Substitutions in an antibody Fv directed at ribonuclease VapC

The surface of the bacterial ribonuclease VapC covered by this antibody Fv consisted mainly of helices and their adjoining loops, with charged and nonpolar side chains lying close together. All structures and binding effects described here came from computation, and none was tested at the bench.

The target sequence was: MASFFVDTNVFLRFLTNDDPAKAKRAETLFRDALRGKVKLATSLLVIAEIVWTLESFYKLEKSDIAAKVEKILNTPNLFCPETPLLFMALDLYVHANIDFVDAYNAFHMKEQGLTEILTYDRKHFARIPWVQIGEL

The starting Fv was: VH: EVQLVQSGGDLVQPGGSLRLSCAVSGFTFRDFYYTWVRQAPGRGLEWVSLILLTGDKFYADSVKGRFTISRDNSKNTLYLQMNSLRVEDTAVYYCARQNDYGTSAYSFAYWGQGTLVTVSS VL: DIQMTQSPSALSASVGDRVTITCQASQDVYDYLNWYQQKPGKAPKLLIYDASNLQTGVPSRFSGGGSGTDFTFTISSLQPEDIATYYCHQFVNGNYTFGQGTKVELK

Predicted complex (target, then binder):
């Protein structure tokens, strides 16, 4: 049972240190979670927003982004739904040169036993070996 | 420097089995995708199998159900287990590693030296 | 399977000649096509990735182009060390296939 939901900007201050005072307060929060003093929750939408923001605004390399997000997901007492799929999506994001959301959806559909996708982004999904592109 | 050193090639009878090895050094083995590609004598290149970091495995139709790609991260070694071998599996087998980050996911820039597998009665 | 057809199967050219090899896919492979060079007894060497990108360390006389189903590979001025067999390779939907190869020889 989580005590607090953590929004995207708290993670970003911590990961980028672009506001040292806010970054230090965020670090204390995550250290308290590590020590079991607080239980935190976030959502996969927050994770997706972190990835997009680090790539598009902060211009970080995909491998650096994946390492930072994996650190968040490995934080003790921080709950995020579908953490195993998020780790797999980060791997595909780094290695298949596709958007993180597309990588997540490819694994999400695989978990549901779906192999066919309807999309106008045919090129992106053509890189994903288990995905077949259906007719629209 | 990145090195892929292959072993395990042999002469085998049809229906036999063989395991090829590809020992990897000069980088972190587990951080990349790996493939097997073969070349029959006097013939062109044929893709055989691919393994991703997630452990997902893919095979050419010609080898599906008979060959198994695997990796042992503790030994930095890629394997190809070949079962129910046929004469048409006779080839030089190459292992290869995925290109560097920031390039193409399914281009392969680092290759082993090749090992010959001969299947004949 | 996606069939990859290279043309020509073999060619002879002189040092300094412009050499062009084509590769045709049986269905759309976007720009997910690579070019490899192979010399006798050696492993393949990646030259071009994603149709047109030059691999690090590859001389600028090599280039690639095209998308969809029709691709070209060009050596702008053939050198003696370019004598080899060249392969295109596509990687769409887990269906990875090579062209049959083009052998380039000196006249």
């Amino acid at each position: 049972m989580a005590s607090f939901f953590v929004d995207t900007n708290v993670f970003l201050r911590f990961l980028t240190n672009d506001d040292p005072a806010k970054a230090k307060r965020a670090e204390t929060l995550f250290r308290d979670a590590l020590r079991g003093k607080v239980k935190l929750a976030t959502s996969l939408l927050v994770i997706a927003e972190i990835v997009w923001t680090l790539e598009s605004f902060y211009k970080l390399e995909k491998s650096d982004i994946a390492a930072k997000v994996e650190k968040i997901l490995n934080t003790p007492n921080l709950f995020c739904p579908e953490t195993p799929l998020l780790f797999m999506a980060l791997d595909l994001y780094v290695h298949a040169n596709i958007d993180f959301v597309d990588a997540y959806n490819a694994f999400h559909m695989k978990e549901q036993g779906l192999t066919e996708i309807l999309t106008y982004d045919r090129k992106h999904f053509a890189r994903i070996p288990w995905v077949q592109i259906g007719e629209l | 420097e990145v090195q892929l050193v292959q072993s395990g090639g042999d002469l085998v009878q049809p229906g036999g089995s063989l395991r090829l090895s590809c020992a990897v050094s000069g980088f972190t083995f587990r951080d990349f995708y790996y493939t097997w590609v073969r070349q029959a004598p006097g013939r062109g290149l044929e893709w055989v199998s691919l393994i991703l970091l997630t452990g997902d495995k893919f095979y050419a139709d010609s080898v599906k159900g008979r060959f198994t790609i695997s990796r042992d991260n503790s030994k930095n070694t890629l394997y190809l287990q070949m079962n129910s071998l046929r004469v048409e599996d006779t080839a030089v087998y190459y292992c290869a590693r995925q290109n560097d980050y920031g390039t193409s996911a399914y281009s392969f820039a680092y290759w082993g030296q090749g090992t010959l597998v001969t299947v004949s009665s | 399977d996606i069939q990859m057809t290279q043309s020509p199967s073999a060619l002879s050219a002189s040092v300094g000649d412009r050499v062009t090899i084509t590769c045709q896919a049986s269905q759309d492979v976007y720009d997910y096509l690579n070019w490899y060079q192979q010399k006798p007894g050696k492993a393949p060497k990646l030259l071009i990735y994603d149709a047109s990108n030059l691999q690090t360390g590859v001389p600028s006389r090599f280039s690639g182009g095209g998308s969809g189903t029709d691709f070209t590979f060009t050596i702008s001025s053939l050198q003696p060390e370019d004598i080899a067999t060249y392969y295109c390779h596509q990687f769409v939907n887990g269906n990875y296939t090579f062209g049959q190869g083009t052998k380039v020889e000196l006249k």

Numbering is sequential along each chain and follows no antibody scheme. Antibody residues are marked heavy or light, and unmarked residues belong to the target. At the outset, heavy Asp31, Tyr33, Leu53, Gln98 and Tyr101 surrounded the target's His95, while the light chain lay against the helix bearing Lys123, Ala126 and Arg127. Each trial modified the running best and was compared with it.

Trial 1 combined heavy Tyr33Arg/Tyr101Val with light Val92Ile, and predicted binding was reduced. Both tyrosines had rested against His95, heavy Tyr101 also hydrogen bonding to it, whereas light Val92 had only grazed Ala126. The variant could not be placed reliably. Losing two rings around the histidine was a plausible cause, though no substitution was isolated, and the starting design was kept.

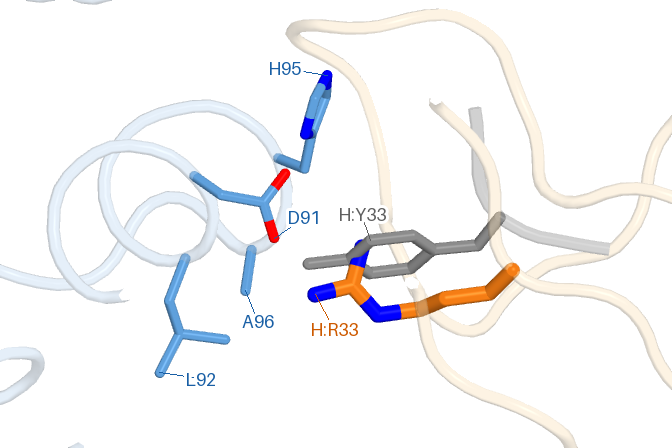
Heavy Tyr33Arg is shown near Asp91, Leu92, His95 and Ala96, with the old side chain gray, the new one orange and target residues blue. Throughout, dashed lines are the polar contacts of just the one model drawn; only those that persist from model to model count as bonds in the text.

In trial 2, heavy Phe58Arg with light Tyr32Gln/Asn93Thr was predicted to destabilize the complex severely and was discarded. Heavy Phe58 had covered Pro129 and Trp130. Light Tyr32 had lain across Lys123, Ala126 and Arg127 while hydrogen bonding to the Lys123 backbone, and light Asn93 had shared a main-chain hydrogen bond with Ala126. No dependable arrangement emerged, perhaps because flexible polar side chains replaced broad aromatic faces poorly.

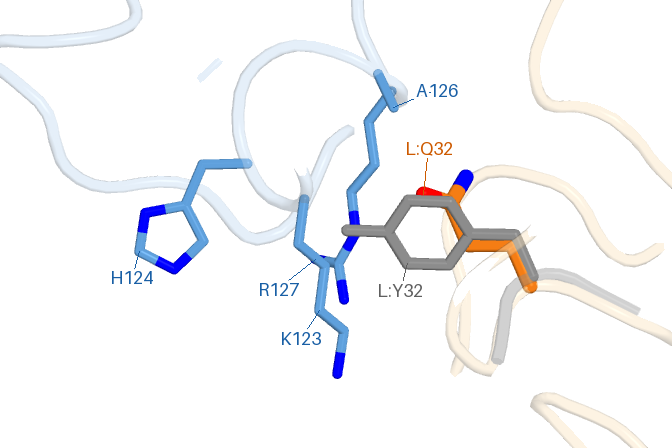
Light Tyr32Gln is shown with target Lys123, His124, Ala126 and Arg127, with the variant superimposed on the earlier design's pose.

Heavy Asp31Ser, in trial 3, was predicted to be harmful and was also dropped. The aspartate had hydrogen bonded to His95 through its backbone, which serine could in principle do too. The variant's placement was uncertain, and the contacts did not explain the loss.

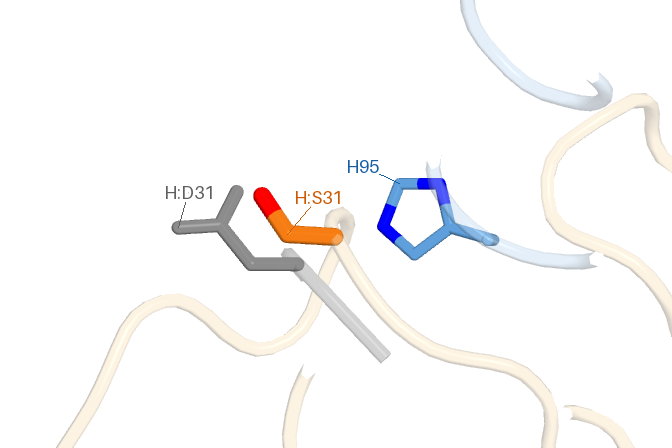
Heavy Asp31Ser is shown beside target His95.

Trial 4 introduced heavy Ala105Gly, which improved predicted binding and gave a new running best. Alanine had pressed against Ala96; glycine only brushed His95 and Ala96, and heavy Tyr106 now settled against Ala96. Removing the methyl group may have let the loop fit more closely.

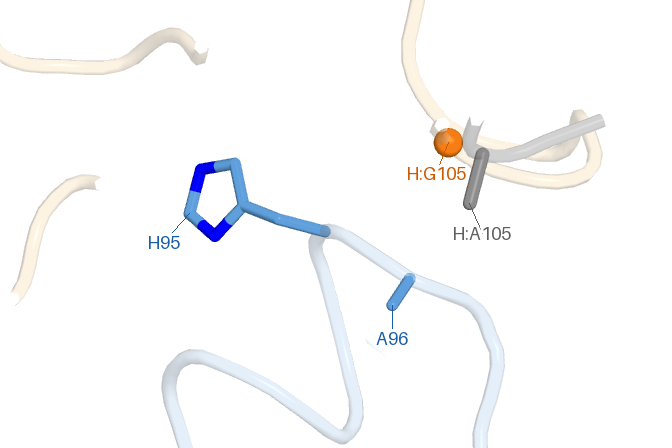
Heavy Ala105Gly is shown with target His95 and Ala96.

In trial 5, heavy Tyr33Trp with light Phe91Tyr/Gly94Ile was predicted to be beneficial and was carried forward. Where tyrosine had met His95, the larger indole spanned Leu92, His95 and Pro129. Light Ile94 also reached Pro129, while light Tyr91 gave up the phenylalanine's contact with Arg127. Around His95, heavy Asp100 and the heavy Tyr101 backbone gained hydrogen bonds as heavy Gln98 lost one. Broader nonpolar coverage probably helped, but the credit belonged to the set.

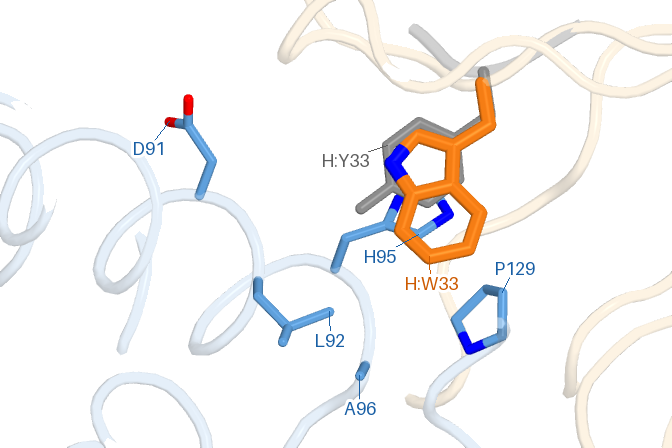
Heavy Tyr33Trp is shown among target Asp91, Leu92, His95, Ala96 and Pro129.

Light Asp31Asn/Tyr32Leu/Tyr91Gln, in trial 6, greatly reduced predicted binding and was rejected. The neutral asparagine lost the salt bridge to Lys123. Leucine kept only the contact with Ala126, giving up the tyrosine's packing and hydrogen bonds at Lys123 and Arg127. Light residue 91 remained marginal to the interface, so the damage seemed more likely to come from the other two substitutions.

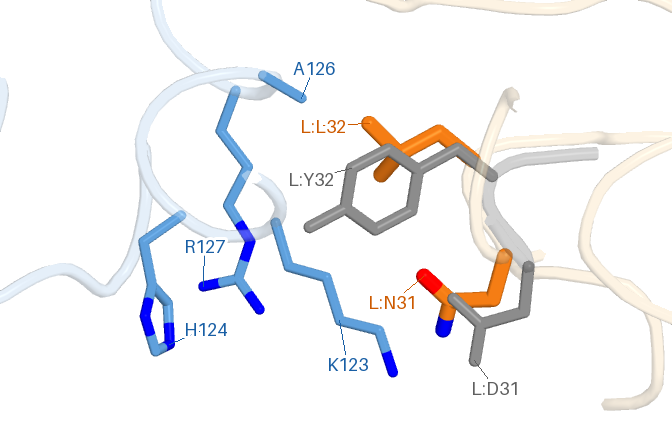
Light Asp31Asn/Tyr32Leu is shown against target Lys123, His124, Ala126 and Arg127.

Trial 7 made heavy Leu53Val, which was predicted to stabilize the complex and joined the running best. Leucine had by then been resting on Asp91 alone, whereas valine met both Asp91 and His95. The shorter, β-branched side chain apparently fitted better against these residues, one helical turn apart.

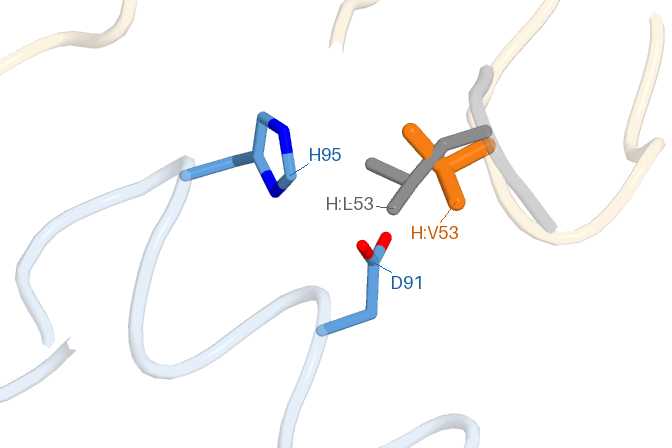
Heavy Leu53Val is shown with target Asp91 and His95.

In trial 8, light Ile94Leu was predicted to be strongly deleterious, so isoleucine stayed. Both isomers contacted Pro129, but light Asn93 lost its hydrogen bond to the Ala126 backbone and heavy Tyr101 lost contact with Asn97. The altered branching may have disturbed the fit nearby, although the contacts hardly accounted for so large an effect.

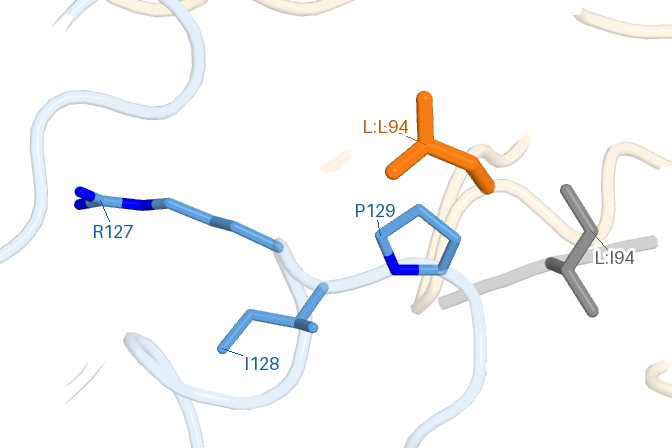
Light Ile94Leu is shown beside target Arg127, Ile128 and Pro129.

Trial 9 brought together heavy Asp56Val/Gln98Glu and light Tyr96Phe; predicted binding improved, and all three were retained. Heavy Val56 exchanged a salt bridge with Lys110 for nonpolar contact with Met88 and Phe107. Two positions without a stable partner became engaged: heavy Glu98 hydrogen bonded to His95, and light Phe96 lay against Pro129. The Fv also shifted on the target, and heavy Trp33 and the heavy Val53 backbone gained hydrogen bonds to Asp91. The individual contributions could not be separated.

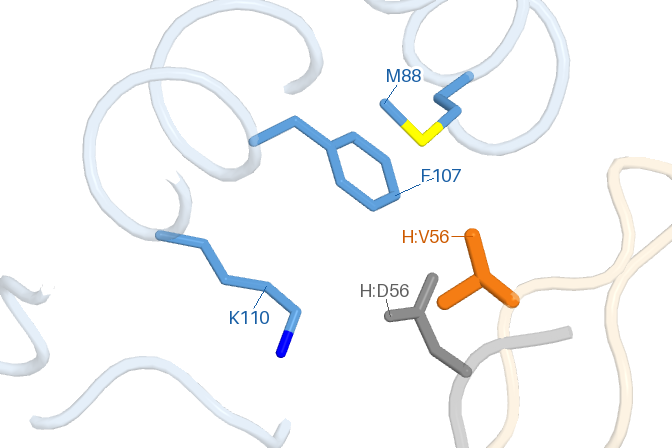
Heavy Asp56Val is shown with target Met88, Phe107 and Lys110.

Heavy Thr54Ile, in trial 10, was predicted to be harmful and was not kept. Isoleucine preserved the backbone hydrogen bond to Asp91 and the packing against Met88 and Asp91, but lost the side-chain hydrogen bond to Asp91 and the contact with Phe87. A hydroxyl probably suited the neighboring carboxylate better than extra hydrocarbon did.

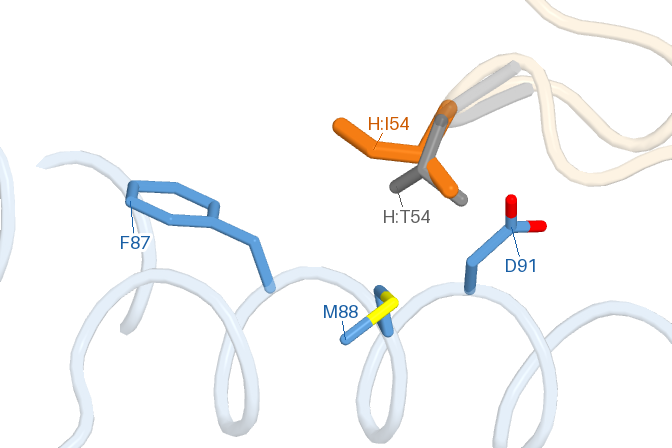
Heavy Thr54Ile is shown near target Phe87, Met88 and Asp91.

With heavy Phe32His in trial 11, predicted binding was essentially unchanged, and the running best stood. Either ring only skimmed His95, which suggested that the position contributed little directly.

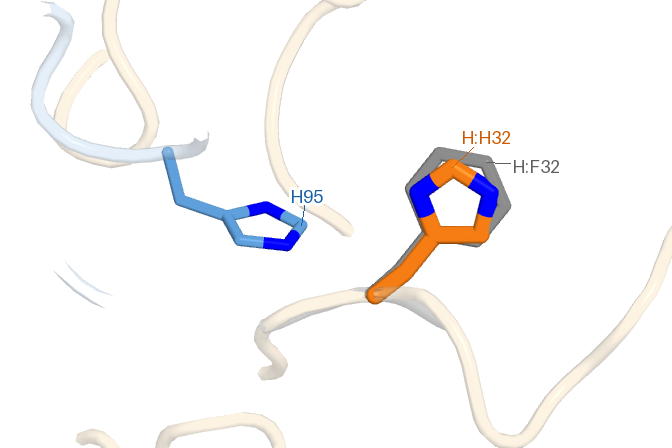
Heavy Phe32His is shown next to target His95.

Trial 12, light Ile94Gly, was predicted to be roughly neutral and was not adopted. Glycine scarcely reached Pro129, and light Phe96 lost its contact there. However, heavy Phe58 returned to that proline, and light Asn93 gained hydrogen bonds to the target backbone at Phe125 and Ala126. These gains may have offset the missing side chain.

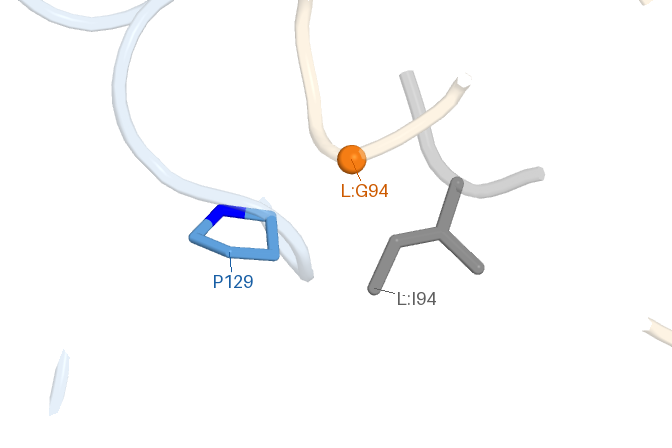
Light Ile94Gly is shown with target Pro129.

In trial 13, heavy Tyr101Asn was predicted to be harmless but offered no clear gain, so tyrosine remained. Its ring had lain against Ser63, Val94 and His95, while asparagine merely grazed Ser63. That packing appeared dispensable in this design, possibly because other residues already held His95.

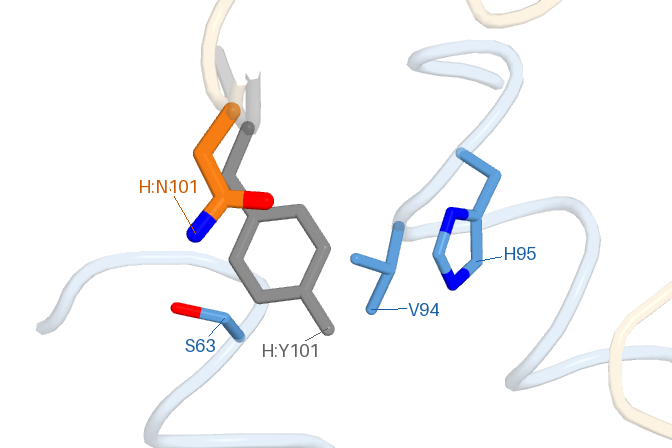
Heavy Tyr101Asn is shown near target Ser63, Val94 and His95.

Heavy Gly105Gln, in trial 14, was predicted to destabilize the complex and was set aside. Glutamine contacted His95 and Ala96 but lost glycine's main-chain hydrogen bond with His95, and both heavy Trp33 and heavy Tyr106 lost touch with Ala96. As with alanine, a side chain here seemed to crowd out more useful neighbors.

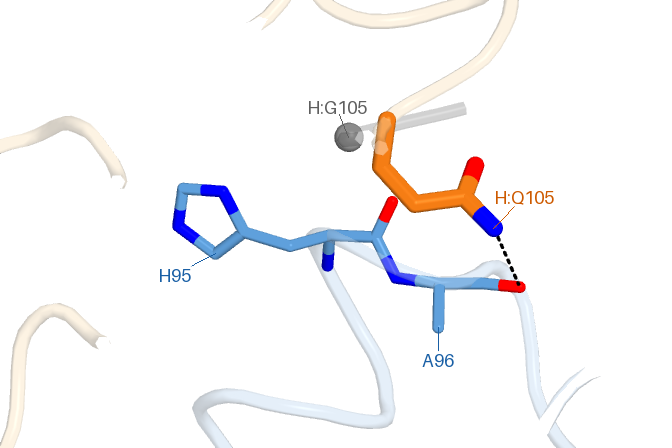
Heavy Gly105Gln is shown beside target His95 and Ala96.

The best design overall came from trial 9, and its predicted binding was greatly improved over the start. It carried heavy Tyr33Trp/Leu53Val/Asp56Val/Gln98Glu/Ala105Gly and light Phe91Tyr/Gly94Ile/Tyr96Phe, and its interface was modelled with confidence.

Its sequence was: VH: EVQLVQSGGDLVQPGGSLRLSCAVSGFTFRDFWYTWVRQAPGRGLEWVSLILVTGVKFYADSVKGRFTISRDNSKNTLYLQMNSLRVEDTAVYYCARENDYGTSGYSFAYWGQGTLVTVSS VL: DIQMTQSPSALSASVGDRVTITCQASQDVYDYLNWYQQKPGKAPKLLIYDASNLQTGVPSRFSGGGSGTDFTFTISSLQPEDIATYYCHQYVNINFTFGQGTKVELK

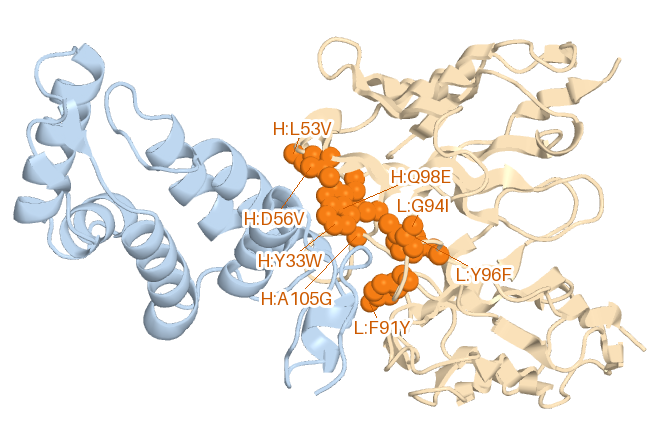
The whole final complex is shown with the target pale blue, the Fv pale orange and the side chains that differ from the start as orange spheres.

The predictions favored a binder that held two parts of this surface. Along the helix bearing Asp91 and His95, single substitutions supported a compact valine at heavy 53, a hydrogen-bonding threonine at heavy 54 and glycine at heavy 105. Tryptophan at heavy 33, glutamate at heavy 98 and a nonpolar heavy 56 facing Met88 and Phe107 were favored only as members of groups. Across the stretch from Lys123 to Pro129, grouped trials likewise favored an acidic light 31, tyrosine at light 32 and phenylalanine at light 96. Light 94 accepted isoleucine or glycine, and heavy 32 and heavy 101 each tolerated a smaller polar residue in the best design. The changes to avoid, by prediction, were leucine at light 94, serine at heavy 31, isoleucine at heavy 54, added bulk at heavy 105 and the removal of several interface aromatics at once.